User: The target is a pyrin domain-containing protein from Neobatrachia: MGLTVRDALVYALENLEKMGFKKFRNKLPEIEVKPNYRRIPRGKLEDKDWGDVADLIREYYKDVYGVEVTLEVLDKINEKKVAEDLQKQLQNGNRMP
The starting design is a 67-residue minibinder: WKAKYFQLLMLGIKVFSGKINKPDAIPEYERLLREVKEAAKAEGAEEYEEEIEDLAEEVKEEIAAAQ

Structure prediction before any mutation:
Amino acid sequence: MGLTVRDALVYALENLEKMGFKKFRNKLPEIEVKPNYRRIPRGKLEDKDWGDVADLIREYYKDVYGVEVTLEVLDKINEKKVAEDLQKQLQNGNRMP
Amino acid sequence: WKAKYFQLLMLGIKVFSGKINKPDAIPEYERLLREVKEAAKAEGAEEYEEEIEDLAEEVKEEIAAAQ
Repeated sequence: MGLTVRDALVYALENLEKMGFKKFRNKLPEIEVKPNYRRIPRGKLEDKDWGDVADLIREYYKDVYGVEVTLEVLDKINEKKVAEDLQKQLQNGNRMP
Repeated sequence: WKAKYFQLLMLGIKVFSGKINKPDAIPEYERLLREVKEAAKAEGAEEYEEEIEDLAEEVKEEIAAAQ
């Protein structure tokens, strides 16, 4: 099981239902991004699976901003549970007392 | 180690979103980086050292860009 940012993004995206993932891919090119970054072209997201989308997010935004972009898109498509679960995973890091 | 790795990521996110200022972020970054490297070594996760270093550099860049 992967323990990196890529794996966390893939895990979140693959927990979306089919409709949720479609909404994610459609919303991702529409978000506003910081001036130093470019939007991912809609054409690059066509026919991509969760791993490909996670890779594109990391390519365009790197790990830190990529997580923020992912969380923002999840919130905007009303997938707040998935966003909350991702945040909890990242904050807790699967920590055991 | 992965708990510390994701804590380091979360520090970067806090810096990016302005939830922590630069003077407070620097000691946290140094502590977390040391702890994640030590934990990875102790847990036999040396194969992830490059991934840890890449994240550390990205977080360091975010801190440097912060006000």
Where do they meet?

Model: Binder helix 1 lies against target Leu3, Val5, Val64 and Leu90, while helix 3 faces target Arg58, Lys62 and Asp63. Every structure and binding outcome here is computed, not measured. Each mutant is compared with the template, the best design so far.

User: Does p.Glu61Ser weaken the interaction with the target?

Model: No, the predicted interaction is essentially unaffected. Glu61, in binder helix 3, forms a salt bridge with target Lys62, whereas serine makes no lasting contact. The bridge appears dispensable, and the template stays.

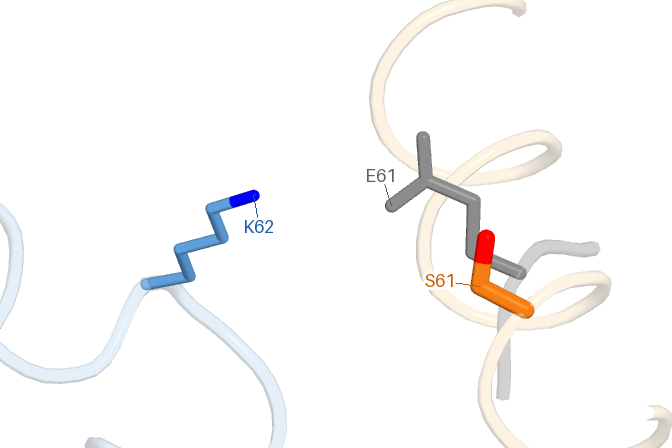
p.Glu61Ser near target Lys62, with the old side chain gray, the new one orange and target residues blue. In every panel, a dashed line is a polar contact in that particular model; the discussion ignores those that don't recur across predictions.

User: In which direction does p.Ala3Met push binding?

Model: Nowhere; predicted binding stays put. Ala3, in binder helix 1, only grazes target Gly93, and methionine merely brushes target Asn92 and Gly93. Alanine remains.

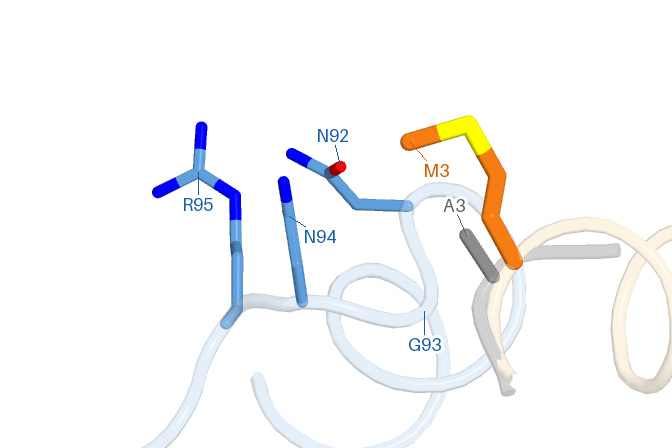
p.Ala3Met beside target Asn92, Gly93, Asn94 and Arg95.

User: What's the effect of p.Glu58Met on binding?

Model: Negative, by prediction, so it is dropped. Glu58, in binder helix 3, rests against target Lys62, Asp63 and Val64 and hydrogen-bonds to the backbone of the latter two. Methionine's side chain cannot make those bonds, but the mutant cannot be placed reliably, so no contacts confirm that explanation.

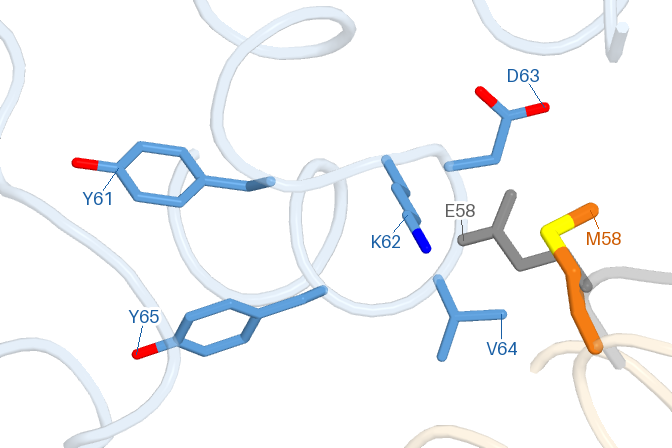
p.Glu58Met with target Tyr61 through Tyr65.

User: With p.Met10Leu, would the complex be more or less stable?

Model: About equally stable, as modelled. Both side chains reach from binder helix 1 to target Leu90 and Gln91. Binder Tyr5 loses its packing with target Val5, and binder Phe16 with target Glu68, at no evident cost. Methionine stays.

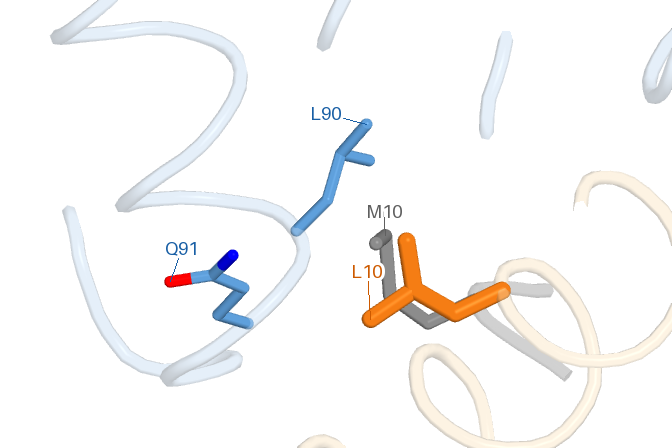
p.Met10Leu beside target Leu90 and Gln91.

User: Does the p.Glu58Ser mutant bind less or more avidly than the template?

Model: Far more avidly, in the prediction, and it becomes the template. Serine keeps glutamate's hydrogen bonds to the backbone of target Asp63 and Val64 without putting a negative charge beside Asp63. Relief of that repulsion probably explains the gain; methionine also removes the charge, but is bulky and lacks serine's hydroxyl.

Elsewhere, binder Asp54 gains a salt bridge with target Arg58, binder Leu55 a backbone hydrogen bond to target Asp63, and binder Phe6 contact with target Asn94. Binder Ile13 leaves target Val67.

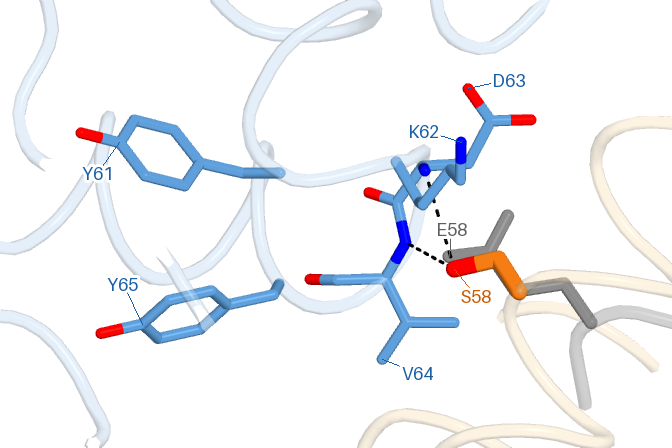
p.Glu58Ser with target Tyr61 through Tyr65.

User: Would p.Ser17Arg leave the design binding any differently?

Model: Yes, it is predicted to bind more strongly, and the substitution is carried forward. Ser17, in binder helix 1, has no stable partner. The longer, positively charged arginine reaches target Glu68 and forms a salt bridge, the likely source of the improvement.

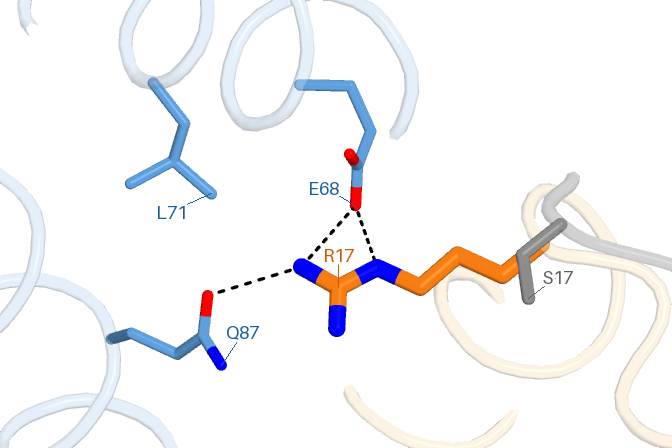
p.Ser17Arg near target Glu68, Leu71 and Gln87.

User: Does p.Phe16Ile weaken the interaction?

Model: No, the modelled interaction is much the same, so phenylalanine stays. Phe16, in binder helix 1, touches target Lys34, Tyr65 and Glu68; isoleucine trades Lys34 for target Val64. Other contacts shift too, but the aromatic ring seems unnecessary.

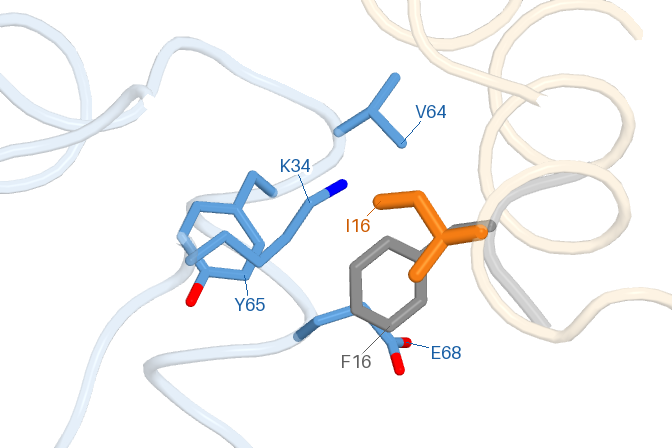
p.Phe16Ile among target Lys34, Val64, Tyr65 and Glu68.

User: Which way does p.Leu55Glu push binding?

Model: Sharply downward, by prediction. Leu55, in binder helix 3, makes a backbone hydrogen bond to target Asp63. Glutamate bonds to the backbone of target Asp63 and Val64, but brings its negative charge close to Asp63. That repulsion plausibly outweighs the new bonds, and binder Tyr5 also loses its hydrogen bond to target Val5 while gaining one to Asp63. Leucine is kept.

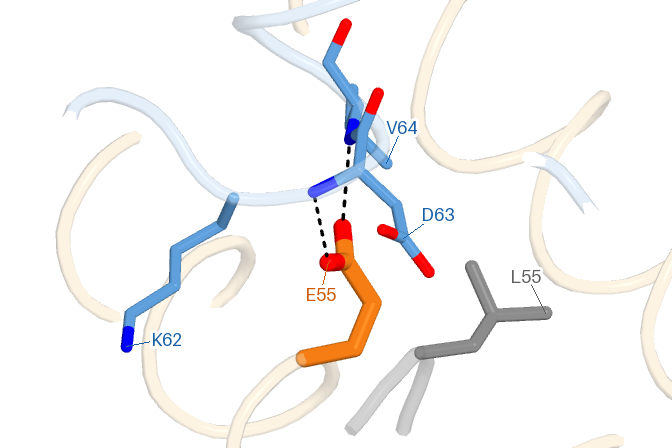
p.Leu55Glu beside target Lys62, Asp63 and Val64.

User: What does p.Lys2Gln do to binding?

Model: Positive, as computed, so it joins the template. At the start of binder helix 1, lysine lies against target Gly2, whereas glutamine lies against target Leu3. A neutral side chain may settle better beside leucine, though this small shift does not clearly explain the gain.

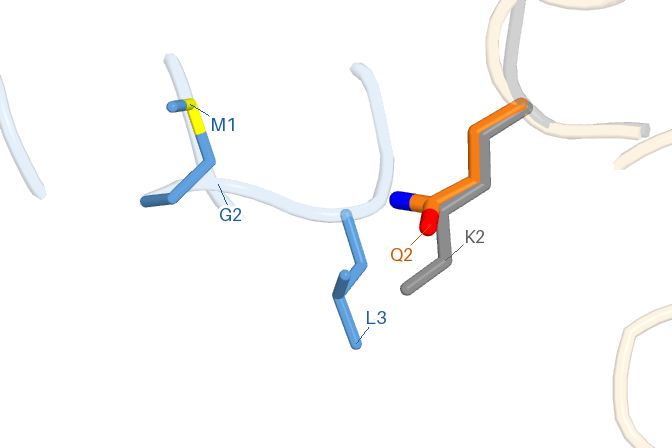
p.Lys2Gln near target Met1, Gly2 and Leu3.

User: Would p.Tyr5Met make the complex more or less stable?

Model: Less stable, in the prediction, so tyrosine stays. Tyr5, in binder helix 1, covers target Thr4 and Val5 and hydrogen-bonds to the Val5 backbone. Methionine keeps only the Thr4 contact, suggesting that the ring and hydroxyl matter. Binder Leu9 also loses target Val5, and binder Phe6 and Gln7 lose interactions with target Asn94.

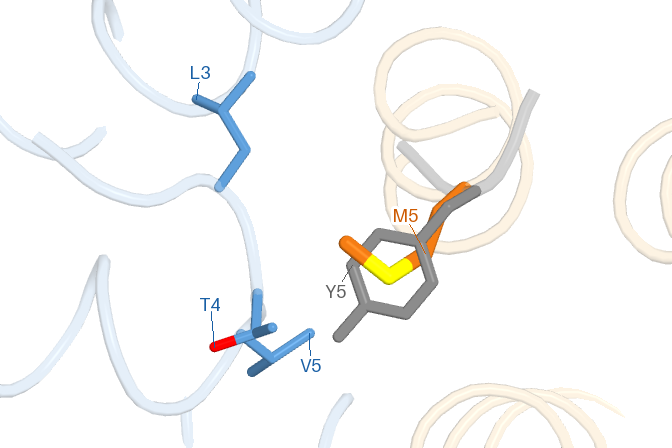
p.Tyr5Met beside target Leu3, Thr4 and Val5.

User: On the current template, does p.Ala3Met bind less or more avidly?

Model: About equally avidly, as modelled, and it is not adopted. Binder Ala3 now touches target Met96, and methionine extends to target Asn94 and Arg95 as well. This end of the target may be too mobile to reward extra contact.

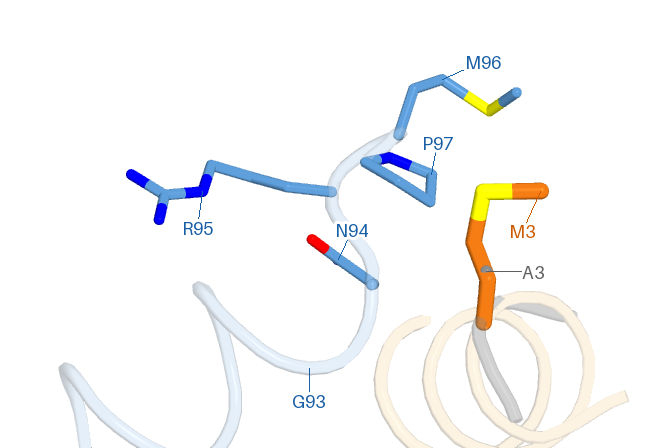
p.Ala3Met with target Gly93 through Pro97.

User: Would the p.Leu9Phe mutant bind any differently?

Model: No, essentially no differently, by prediction. Leu9, in binder helix 1, sits in the hydrophobic patch of target Val5, Val64 and Leu90. Phenylalanine keeps those contacts and adds target Val67, so the patch seems to accept more bulk without rewarding it. Leucine remains.

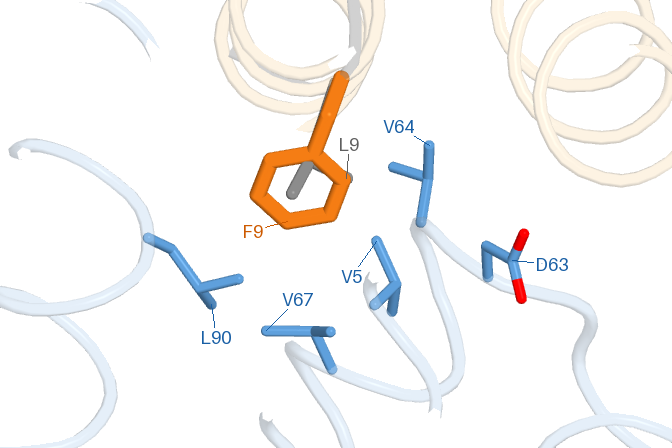
p.Leu9Phe among target Val5, Val64, Val67 and Leu90.

User: Does p.Asp54Arg weaken the interaction?

Model: No, the predicted interaction hardly changes, and the template stays. In binder helix 3, Asp54's salt bridge with target Arg58 gives way to neighboring positive charges, and binder Leu55 loses its backbone hydrogen bond. The new arginine does lie against target Arg58 and Asp63, which may compensate.

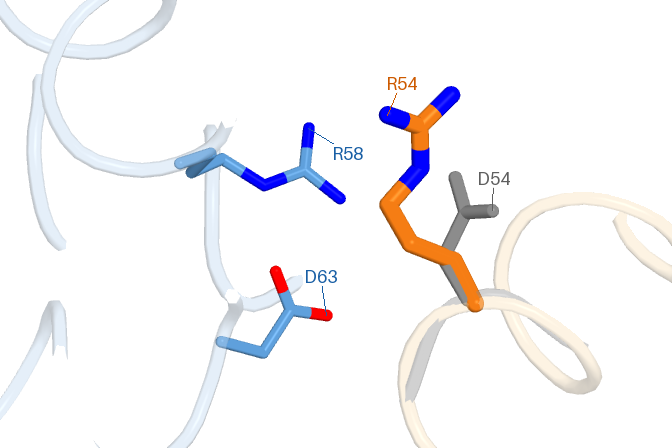
p.Asp54Arg beside target Arg58 and Asp63.

User: In which direction does p.Ala3Arg move binding?

Model: Neither; computed binding holds level, so alanine stays. Arginine keeps alanine's contact with target Met96 and adds a hydrogen bond to its backbone. As with methionine, extra contact here brings no clear benefit.

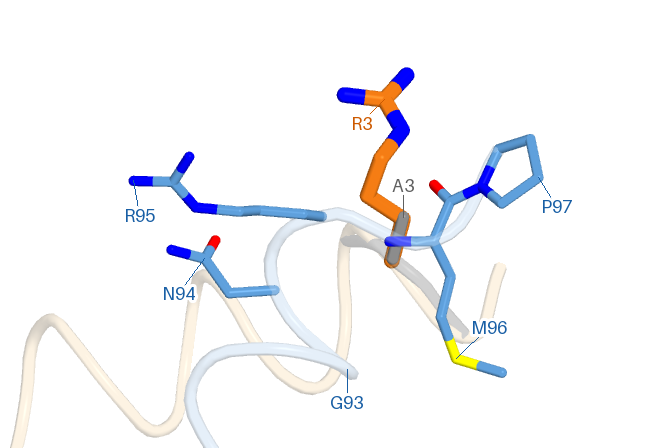
p.Ala3Arg with target Gly93 through Pro97.

User: What's the effect of p.Phe16Leu?

Model: Neutral, as predicted. Leucine preserves the ring's contacts with target Lys34, Tyr65 and Glu68 and adds target Val64. Together with isoleucine, it suggests that several sizeable hydrophobic side chains serve here. The template keeps phenylalanine.

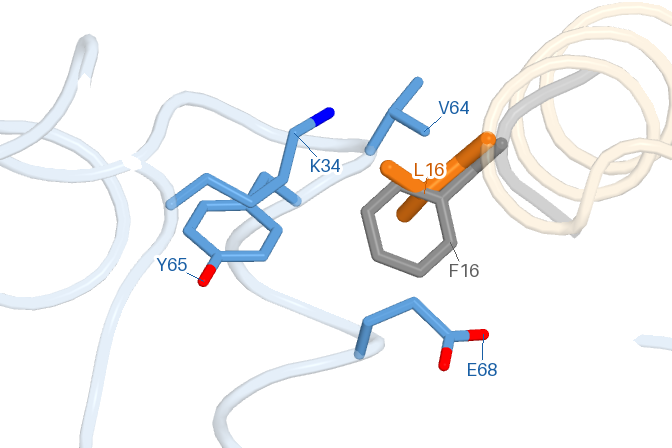
p.Phe16Leu among target Lys34, Val64, Tyr65 and Glu68.

User: If p.Glu62Leu goes into the binder, is the complex more or less stable?

Model: Less stable, as modelled, so glutamate stays. Glu62, in binder helix 3, touches target Val64 and forms a salt bridge with target Lys34. Leucine retains only the Val64 contact, which points to the missing charge pair as the cause.

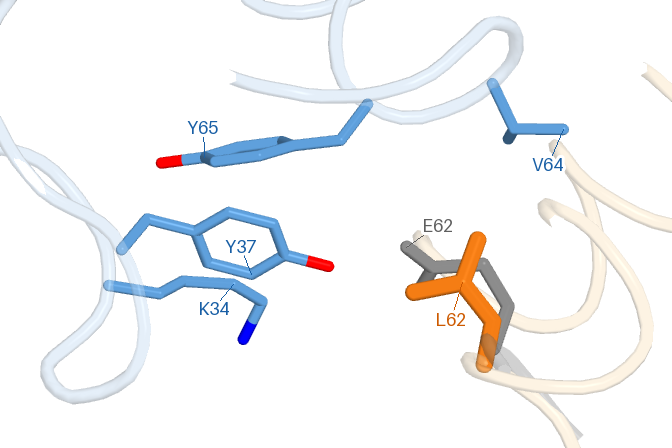
p.Glu62Leu near target Lys34, Tyr37, Val64 and Tyr65.

User: Does the p.Leu9Asn mutant bind less or more avidly?

Model: Far less avidly, by prediction, and it is dropped. Asparagine only skims target Val5, Val64 and Leu90, where leucine fits snugly, and binder Phe6 and Gln7 lose interactions with target Asn94. Since phenylalanine is tolerated, asparagine is probably too small and polar for this patch.

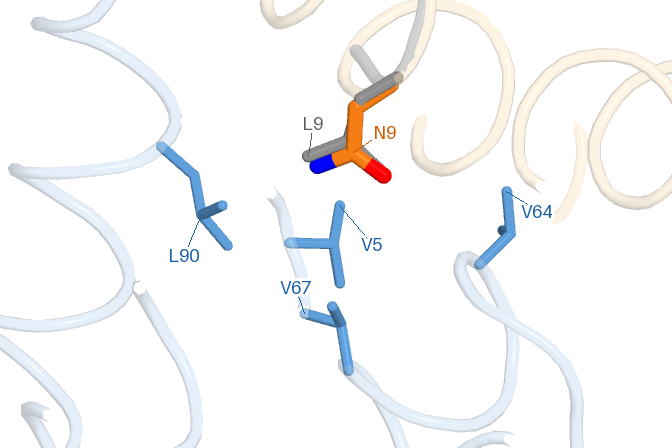
p.Leu9Asn among target Val5, Val64, Val67 and Leu90.

User: Which design is best overall?

Model: The template carrying p.Glu58Ser, p.Ser17Arg and p.Lys2Gln, predicted to bind far better than the starting design: WQAKYFQLLMLGIKVFRGKINKPDAIPEYERLLREVKEAAKAEGAEEYEEEIEDLAESVKEEIAAAQ

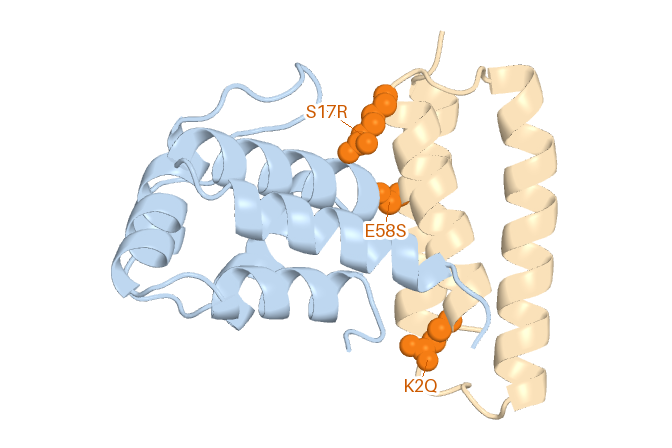
The final complex, with the target pale blue, the binder pale orange and the substituted side chains as orange spheres.

User: What does this target want from a binder?

Model: On binder helix 1, the predictions favor a large hydrophobic residue at position 9 against target Val5, Val64 and Leu90, and tyrosine at 5 to bond to the target backbone. They also favor glutamine at 2 and arginine at 17, opposite target Glu68. Binder Phe6 makes broad contact, but no mutant tests it.

On helix 3, they favor a small hydrogen-bonding residue, serine, at 58, and glutamate at 62 to pair with target Lys34. Binder positions 3, 10, 16, 54 and 61 tolerate the substitutions tried.

They disfavor a small polar residue at binder position 9, methionine at 5 or 58, leucine at 62, and acidic side chains at 55 or 58, close to target Asp63.